# Interface variants of a nanobody against an MIP18 family-like protein

The starting design was a 125-residue nanobody (VHH) that could not be placed with confidence on its target, an MIP18 family-like domain-containing protein from Alphaproteobacteria. All structures and outcomes described here were computed predictions, and none was measured in a laboratory.

Target sequence: MKPQILAALATVDDPELGIDIVALGLVRRLDIGDGTVHVELMMTTPTCPLGSLIGENARAAVEKALGAGWTVTVAIDKAAVWSPELADPAVRSRFERQPSRFEAAVSKLAAGLFGR

Starting nanobody sequence: EVQLVESGGGLVQPGGSLRLSCAASGFTFNIALPSWVRQAPGKGLEWVATIISIGGYTYYVDSVKGRFTISRDNAKKSLYLQMNSLRAEDTAVYYCARTWYRYEYVEWYTIIVHRGQGTLVTVSS

The predicted pose of the binder on its target:
């Protein structure tokens, strides 16, 4: 049940970044009990115009994964301030200094030598 | 009014067995996450076991795996804990609890919403 809910939320992308909301650290809280799943999300920007779309996609994904008998609710915490440190380390580098073309080429070559 | 009433505790020798019972009322039992938690003398609460009504999955703390069995009877709104191969370290007050799971700060927690008054289990030679 716990892995199913997080996996369902991981199918929901932030459409501007192309990164799922679990990897971005946008899932701030889940409460599971009494046949209910409550999801509390934040957004990467406080005024994100797609927040309701992302919230509805999250609700629908969890509802589909759990099936009948579960009530799923989603709330957006607009007061929460997101930063790249909340993201999974695997995606955090996308928010760091952009290297020069030479630095990017060297880093890509090194990653290829060590298997990614 | 939510009520959880435990019974079946007592004094038992090491290696012995006990069966705990819990009668539940005042909430929808077949969708709840009923659990057993315990408190050893001078210690904090320790989660022991949970049975999930949807899917029927059971979960145990490592120290009791293979010795304890949680079960439920939805028709009787009852929760059970079969305790075998009891050890001195199992001595505690055992509580029947209605619980929730919470995910926060990328960690999972068990939240005790309600619990009963407990039943004492003493394992002593």
């Amino acid at each position: 049940m716990k892995p199913q809910i997080l996996a369902a939320l991981a199918t929901v992308d932030d459409p501007e970044l192309g990164i799922d909301i679990v990897a971005l650290g946008l899932v701030r809280r889940l409460d599971i009990g009494d046949g209910t799943v409550h999801v509390e999300l934040m957004m990467t920007t406080p005024t994100c115009p797609l927040g309701s779309l992302i919230g509805e996609n999250a609700r629908a994904a969890v509802e589909k994964a759990l099936g009948a008998g579960w009530t799923v609710t989603v709330a957006i915490d607009k007061a929460a301030v997101w930063s790249p440190e909340l993201a999974d380390p695997a995606v955090r580098s996308r928010f760091e200094r952009q290297p020069s073309r030479f630095e990017a080429a060297v880093s890509k070559l090194a990653a290829g030598l060590f298997g990614r | 009014e939510v009520q959880l009433v435990e019974s079946g505790g007592g004094l038992v020798q090491p290696g012995g067995s006990l069966r705990l019972s819990c009668a539940a009322s005042g909430f929808t039992f077949n969708i709840a996450l009923p659990s057993w938690v315990r408190q050893a003398p001078g210690k904090g609460l320790e989660w022991v076991a949970t049975i999930i009504s949807i899917g029927g999955y059971t979960y145990y703390v490592d120290s009791v795996k293979g010795r304890f069995t949680i079960s439920r009877d939805n028709a009787k709104k009852s929760l059970y804990l079969q305790m075998n191969s009891l050890r001195a370290e199992d001595t505690a007050v055992y509580y029947c609890a209605r619980t929730w799971y919470r995910y926060e700060y990328v960690e999972w927690y068990t939240i005790i919403v309600h619990r009963g008054q407990g039943t004492l289990v003493t394992v002593s030679s």

Residues were numbered sequentially along each chain, without an antibody numbering scheme. Each trial made one or more swaps in the reference, meaning the best design up to that point, and was compared with it.

## The middle of CDR3

In trial 1, Y103T scored below the starting design. The swap replaced a large aromatic side chain in CDR3 with a short, branched, polar one. Neither design had a reliable pose, so no contact could account for the difference, and the binder kept Tyr103.

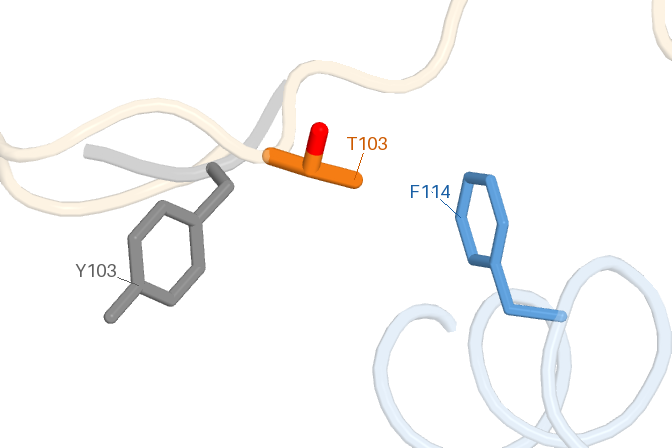
Y103T near target Phe114, with the earlier binder laid onto the variant's pose, the old side chain in gray, the new one in orange and the target in blue. Throughout, dashed lines are the polar contacts of just the one model drawn; only those that persist from model to model count as bonds in the text.

Trial 2, R102H, was predicted to weaken binding. Histidine is shorter than arginine and mostly uncharged at neutral pH, but with the placement still uncertain, the effect could not be traced to either reach or charge. The starting design remained the reference.

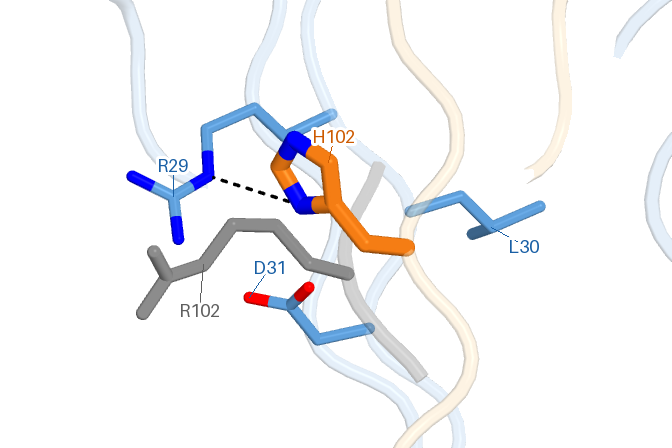
R102H beside target Arg29, Leu30 and Asp31, with the earlier binder superposed on the variant's pose.

## Position 52 of CDR2

With I52E in trial 3, the modelled interaction became much stronger. The nanobody now adopted a well-defined pose, in which its Glu52 lay against target Met1 and hydrogen-bonded to that residue's backbone. Glutamate offers both methylene groups for packing and a polar tip that isoleucine lacks, a combination that may have helped settle the pose. This variant became the reference.

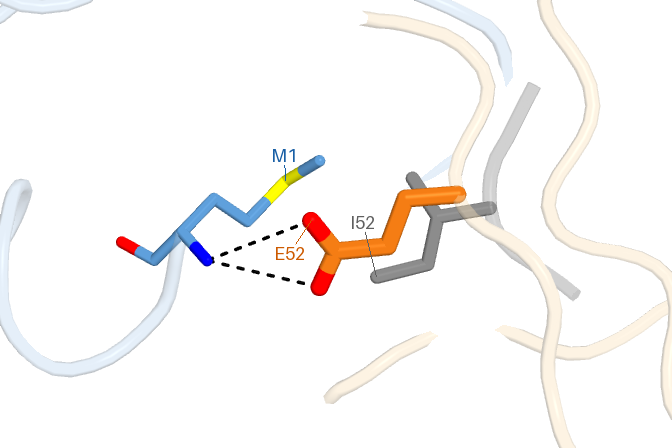
I52E shown with target Met1.

In trial 4, E52D scored far below the reference. Binder Asp52 kept the negative charge but lost both the hydrogen bond and the packing with target Met1, and found no lasting partner. Because aspartate is one methylene shorter, the result suggested that charge was insufficient without reach. Glu52 was retained.

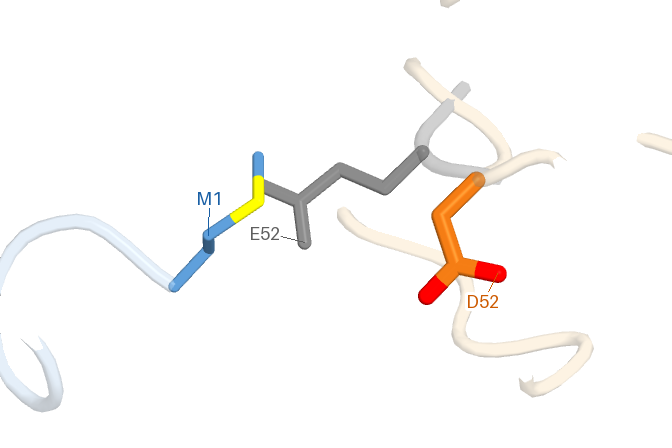
E52D shown with target Met1.

## The CDR loops along the target's strand

Trial 5 combined I31L, E52Y, Y103F and W108S, and was predicted to weaken binding greatly. In the reference, binder Tyr103 had rested on target Leu6, Val27 and Leu30, and binder Trp108 on target Lys2, Leu6, Leu30 and Ile32. The variant had no dependable pose. Serine could hardly cover this largely hydrophobic patch as tryptophan had, and the binder's Glu52 was also gone, but the individual effects were not separated.

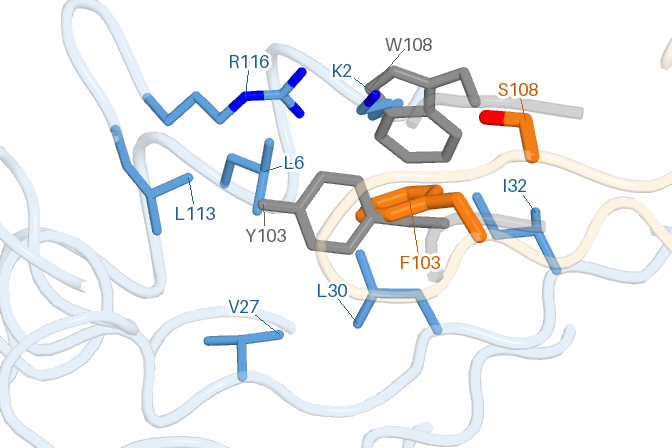
Y103F and W108S among target Lys2, Leu6, Val27, Leu30, Ile32, Leu113 and Arg116.

The swaps I31R, I54L, Y101V and V106F made the modelled interaction much weaker in trial 6. Binder Val101 preserved the main-chain hydrogen bond to target Ile32, but the tyrosine's packing against target Met1, Lys2 and Ile32 disappeared, and the pose shifted. Binder Arg31 bonded to the backbone of target Asp34 and Gly35, Leu54 still met target Trp70, and Phe106 reached target Ala87 and Asp88. The added contacts apparently did not offset the losses.

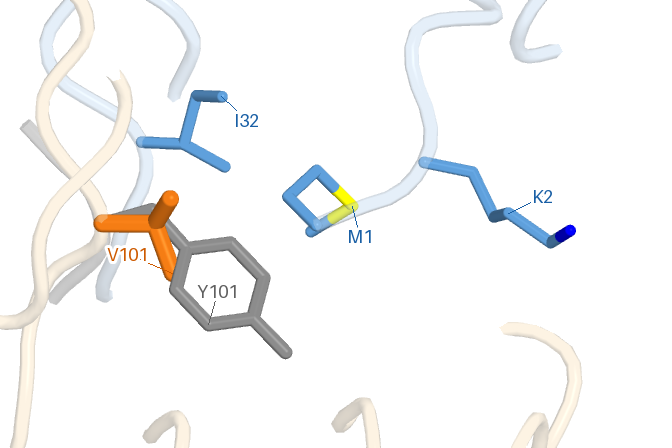
Y101V facing target Met1, Lys2 and Ile32.

Trial 7, comprising I54V, Y101S, R102V and E107R, scored far below the reference, and the variant could not be placed reliably. It removed the ring of binder Tyr101 along with Arg102, which had formed a salt bridge with target Asp31 despite lying near the like-charged target Arg29. Binder Ile54 had touched target Trp70, whereas Glu107 had no steady partner. The losses at 101 and 102 were plausible causes, although neither was isolated here.

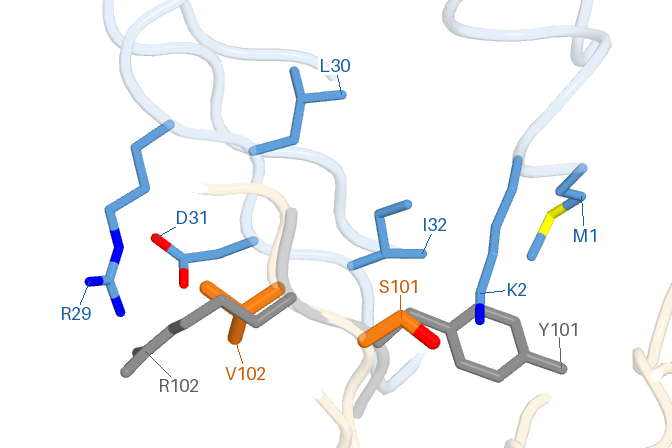
Y101S and R102V with target Met1, Lys2 and Arg29 through Ile32.

Y101V alone, in trial 8, was predicted to weaken binding sharply. The valine still contacted target Lys2 and Ile32 and kept the backbone hydrogen bond to the latter, but it no longer reached target Met1. Binder Ile31 also lost its packing against target Gly35. The larger side chain therefore seemed to supply coverage that backbone pairing could not replace, and Tyr101 stayed.

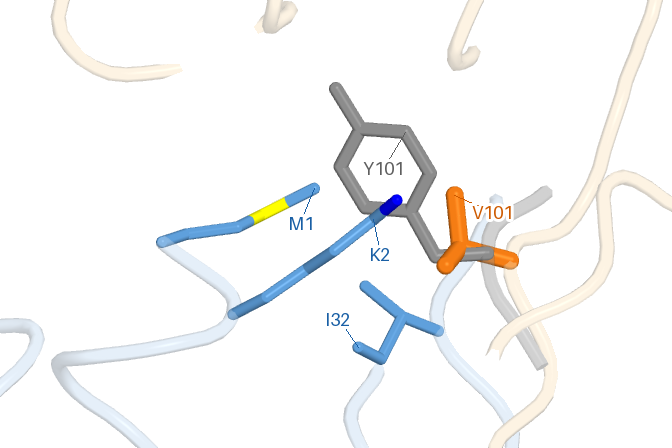
The single swap Y101V beside target Met1, Lys2 and Ile32.

In trial 9, I31L scored above the reference. Like isoleucine, the CDR1 leucine lay against target Asp34 and Gly35, in the loop following the strand, although the backbone hydrogen bond to Gly35 was absent from this model. Nearby, binder Leu33 gained contact with target Met1. Moving the side-chain branch away from the backbone may have let CDR1 fit more comfortably. The swap was carried forward.

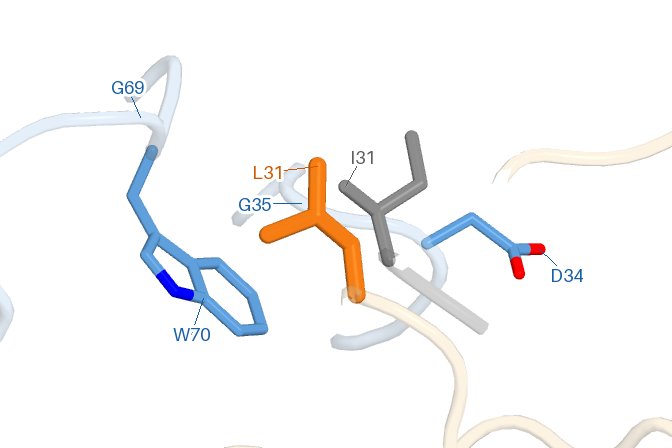
I31L with target Asp34, Gly35, Gly69 and Trp70.

Trial 10 introduced A32S, L33G, I54Y and Y103A, and the modelled interaction became far weaker. The nanobody took a different pose in which none of the new residues held a steady contact. Previously, binder Leu33 had covered target Met1, Ile32 and Gly33, Ile54 had met target Leu66 and Trp70, and Tyr103 had paired with the backbone of target Leu30 while covering the hydrophobic patch. Stripping the side chains at 33 and 103 probably contributed, and the set was not kept.

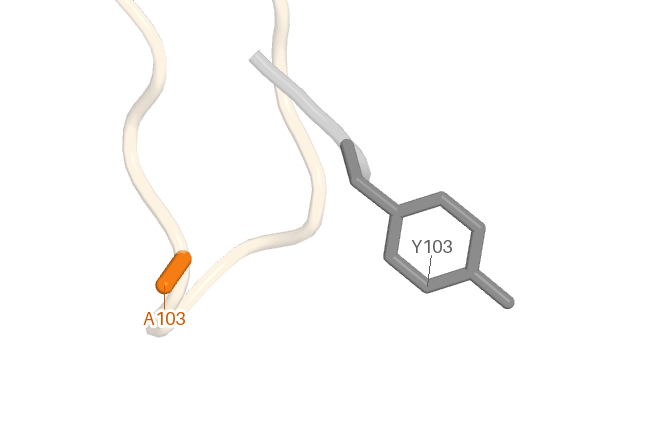
Y103A, with the earlier binder laid onto the variant's pose and no target residue near enough to draw.

## CDR3 around position 106

In trial 11, V106R left predicted binding essentially unchanged. The valine had made no persistent contact, whereas the arginine hydrogen-bonded to the backbone of target Val22, Ala23 and Leu86 and formed a salt bridge with target Asp88. Binder Arg102 also gained packing against target Arg29. These contacts did not explain the neutral result, though the cost of removing water from charged groups may have cancelled their benefit. The reference kept Val106.

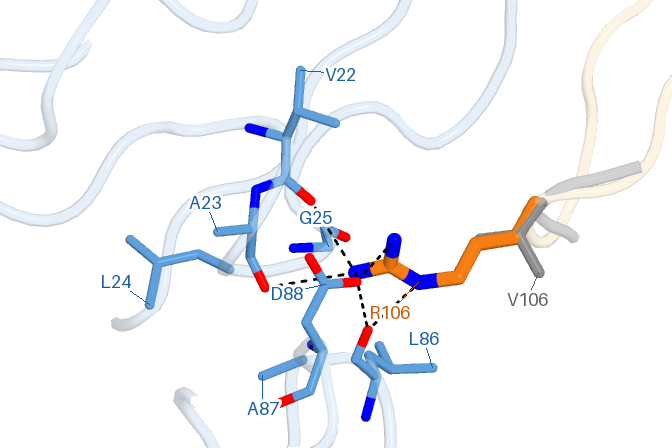
V106R near target Val22 through Gly25 and Leu86 through Asp88.

Trial 12 combined P34M, Y57D, Y105D and V106R, and was predicted to strengthen binding. Binder Arg106 repeated its polar contacts and also leaned on target Asp88. Binder positions 34 and 57 had no steady target contact before or after, and position 105 only grazed target Arg28. Elsewhere, binder Arg102 gained packing against target Arg29, while Leu33 lost target Met1. Since V106R alone had been neutral, the gain presumably involved the other swaps, perhaps through loop shape or charge balance. All four entered the reference.

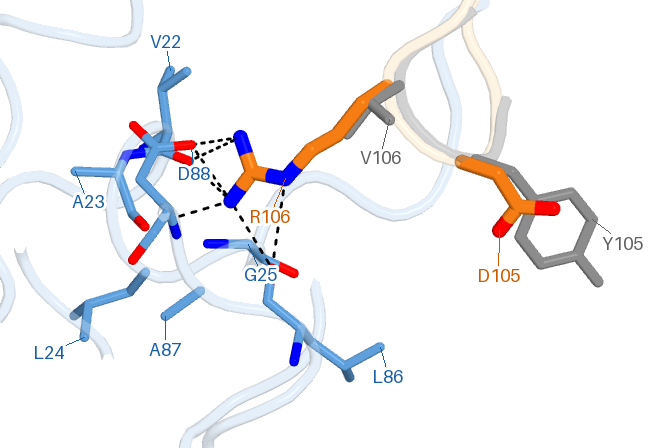
V106R and Y105D, with target Val22 through Gly25 and Leu86 through Asp88.

With I54W, R98I, R106W and W108Q, trial 13 scored far below the new reference. No trustworthy pose remained. The swaps removed the arginines that had linked binder position 98 to target Asp34 and position 106 to target Asp88, put a polar glutamine where Trp108 had covered the hydrophobic patch, and added bulk beside target Trp70. Any of these changes could have contributed.

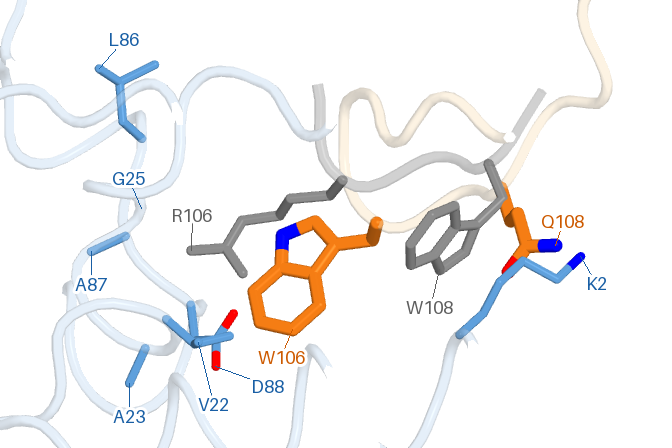
W108Q and R106W laid onto the earlier design's pose, near target residues including Lys2, Val22, Ala23, Leu86 and Asp88.

Y103R made the modelled interaction much weaker in trial 14, and the placement again became uncertain. Binder Tyr103 had combined a backbone hydrogen bond to target Leu30 with ring packing against target Leu6, Val27 and Leu30. A charged side chain was probably ill suited to those nonpolar neighbours. Together with Y103T, the result pointed to a preference for a large, mostly hydrophobic ring.

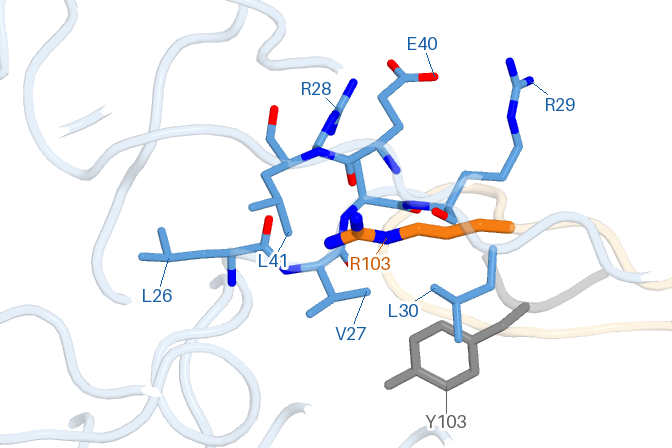
Y103R laid onto the earlier design's pose, with target Leu26 through Leu30, Glu40 and Leu41.

## CDR1 and CDR2 beside target Trp70 and Asp34

Trial 15, E52F, was predicted to weaken binding greatly. Binder Glu52 had lain against target Met1, but the phenylalanine contacted target Trp70 instead. Binder Tyr101 also lost target Met1, and Leu31 lost its backbone bond to target Asp34 and its packing against target Gly35. The bulky ring appeared to disturb the neighbouring loops, and glutamate stayed.

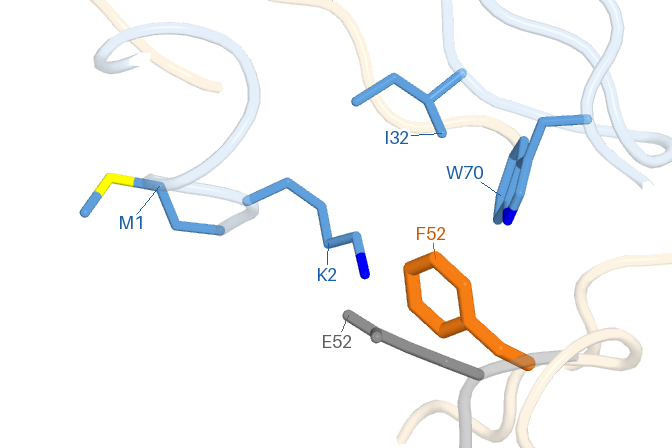
E52F among target Met1, Lys2, Ile32 and Trp70.

In trial 16, I54L scored about level with the reference. Leucine maintained the contact with target Trp70 and added one with target Met1. The position seemed to accept either of these similarly sized aliphatic residues, and the binder kept Ile54.

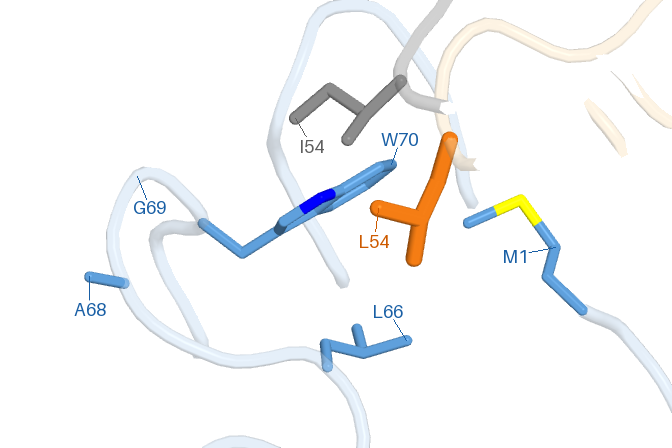
I54L with target Met1, Leu66, Ala68, Gly69 and Trp70.

Trial 17 brought together L31M, S53Y, Y101V and Y103F, and the modelled interaction was far weaker. Binder Phe103 reproduced the tyrosine's contacts, and Tyr53 gained packing against target Gly35 and Trp70. However, binder Met31 no longer packed against target Gly35, nor Val101 against target Met1 and Ile32. Binder Glu52 also lost target Met1, and Arg106 lost its bonds to target Val22 and Ala23. Y101V was a likely contributor, given its earlier effect alone, but the other swaps could not be judged separately.

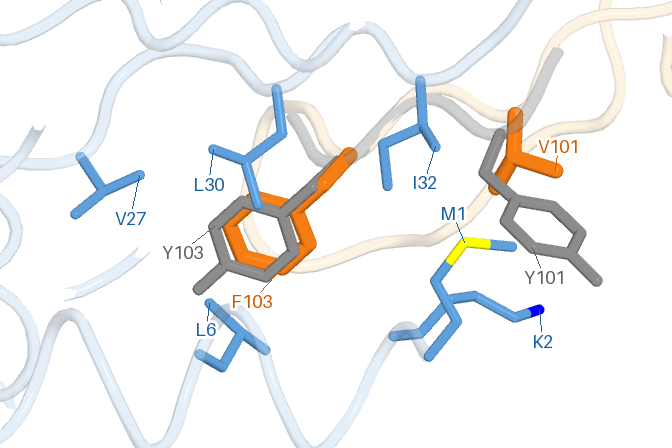
Y103F and Y101V with target Met1, Lys2, Leu6, Val27, Leu30 and Ile32.

In trial 18, A32R scored far below the reference. The alanine had only brushed target Asp34, whereas the arginine packed against it and formed a salt bridge, and binder Trp100 gained packing there too. Meanwhile, binder Leu31 lost its backbone hydrogen bonds to target Asp34 and Gly35, as well as its packing against Asp34. The new charge pair seemed to have displaced a more valuable fit between the two loops, and the binder kept Ala32.

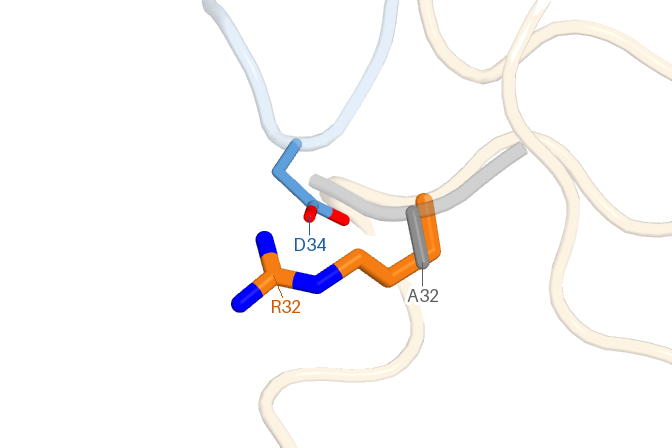
A32R next to target Asp34.

## The interface as a whole

The best design overall came from trial 12 and carried I31L, P34M, I52E, Y57D, Y105D and V106R. It scored far above the starting design, and its interface was predicted with confidence.

Final nanobody sequence: EVQLVESGGGLVQPGGSLRLSCAASGFTFNLALMSWVRQAPGKGLEWVATIESIGGDTYYVDSVKGRFTISRDNAKKSLYLQMNSLRAEDTAVYYCARTWYRYEDREWYTIIVHRGQGTLVTVSS

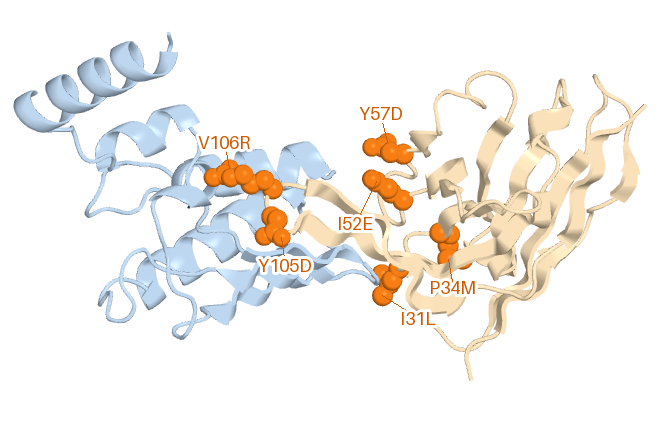
The final complex, with the target in pale blue, the binder in pale orange and the side chains that differ from the start as orange spheres.

The predictions favored a binder whose CDR3 paired with the target's strand, through backbone hydrogen bonds from positions 101 and 103 to target Ile32 and Leu30. Large aromatic side chains at binder Tyr101, Tyr103 and Trp108 covered the adjoining, largely hydrophobic surface, with Leu33 and Trp100 lying over target Ile32 and Gly33. Around this core, binder Arg98, Arg102 and Arg106 met target Asp34, Asp31 and Asp88, respectively, although Arg106 brought no gain by itself.

In the other loops, the predictions preferred glutamate at binder position 52 to reach target Met1, leucine at 31 against target Asp34 and Gly35, and alanine over arginine at 32. Either isoleucine or leucine served at 54 beside target Trp70. They disfavored replacing the rings at 101 or 103 with small residues, placing a positive charge at 103, and making 52 shorter or aromatic. Above all, they favored preserving the aromatic core and backbone pairing over adding side-chain contacts at their expense.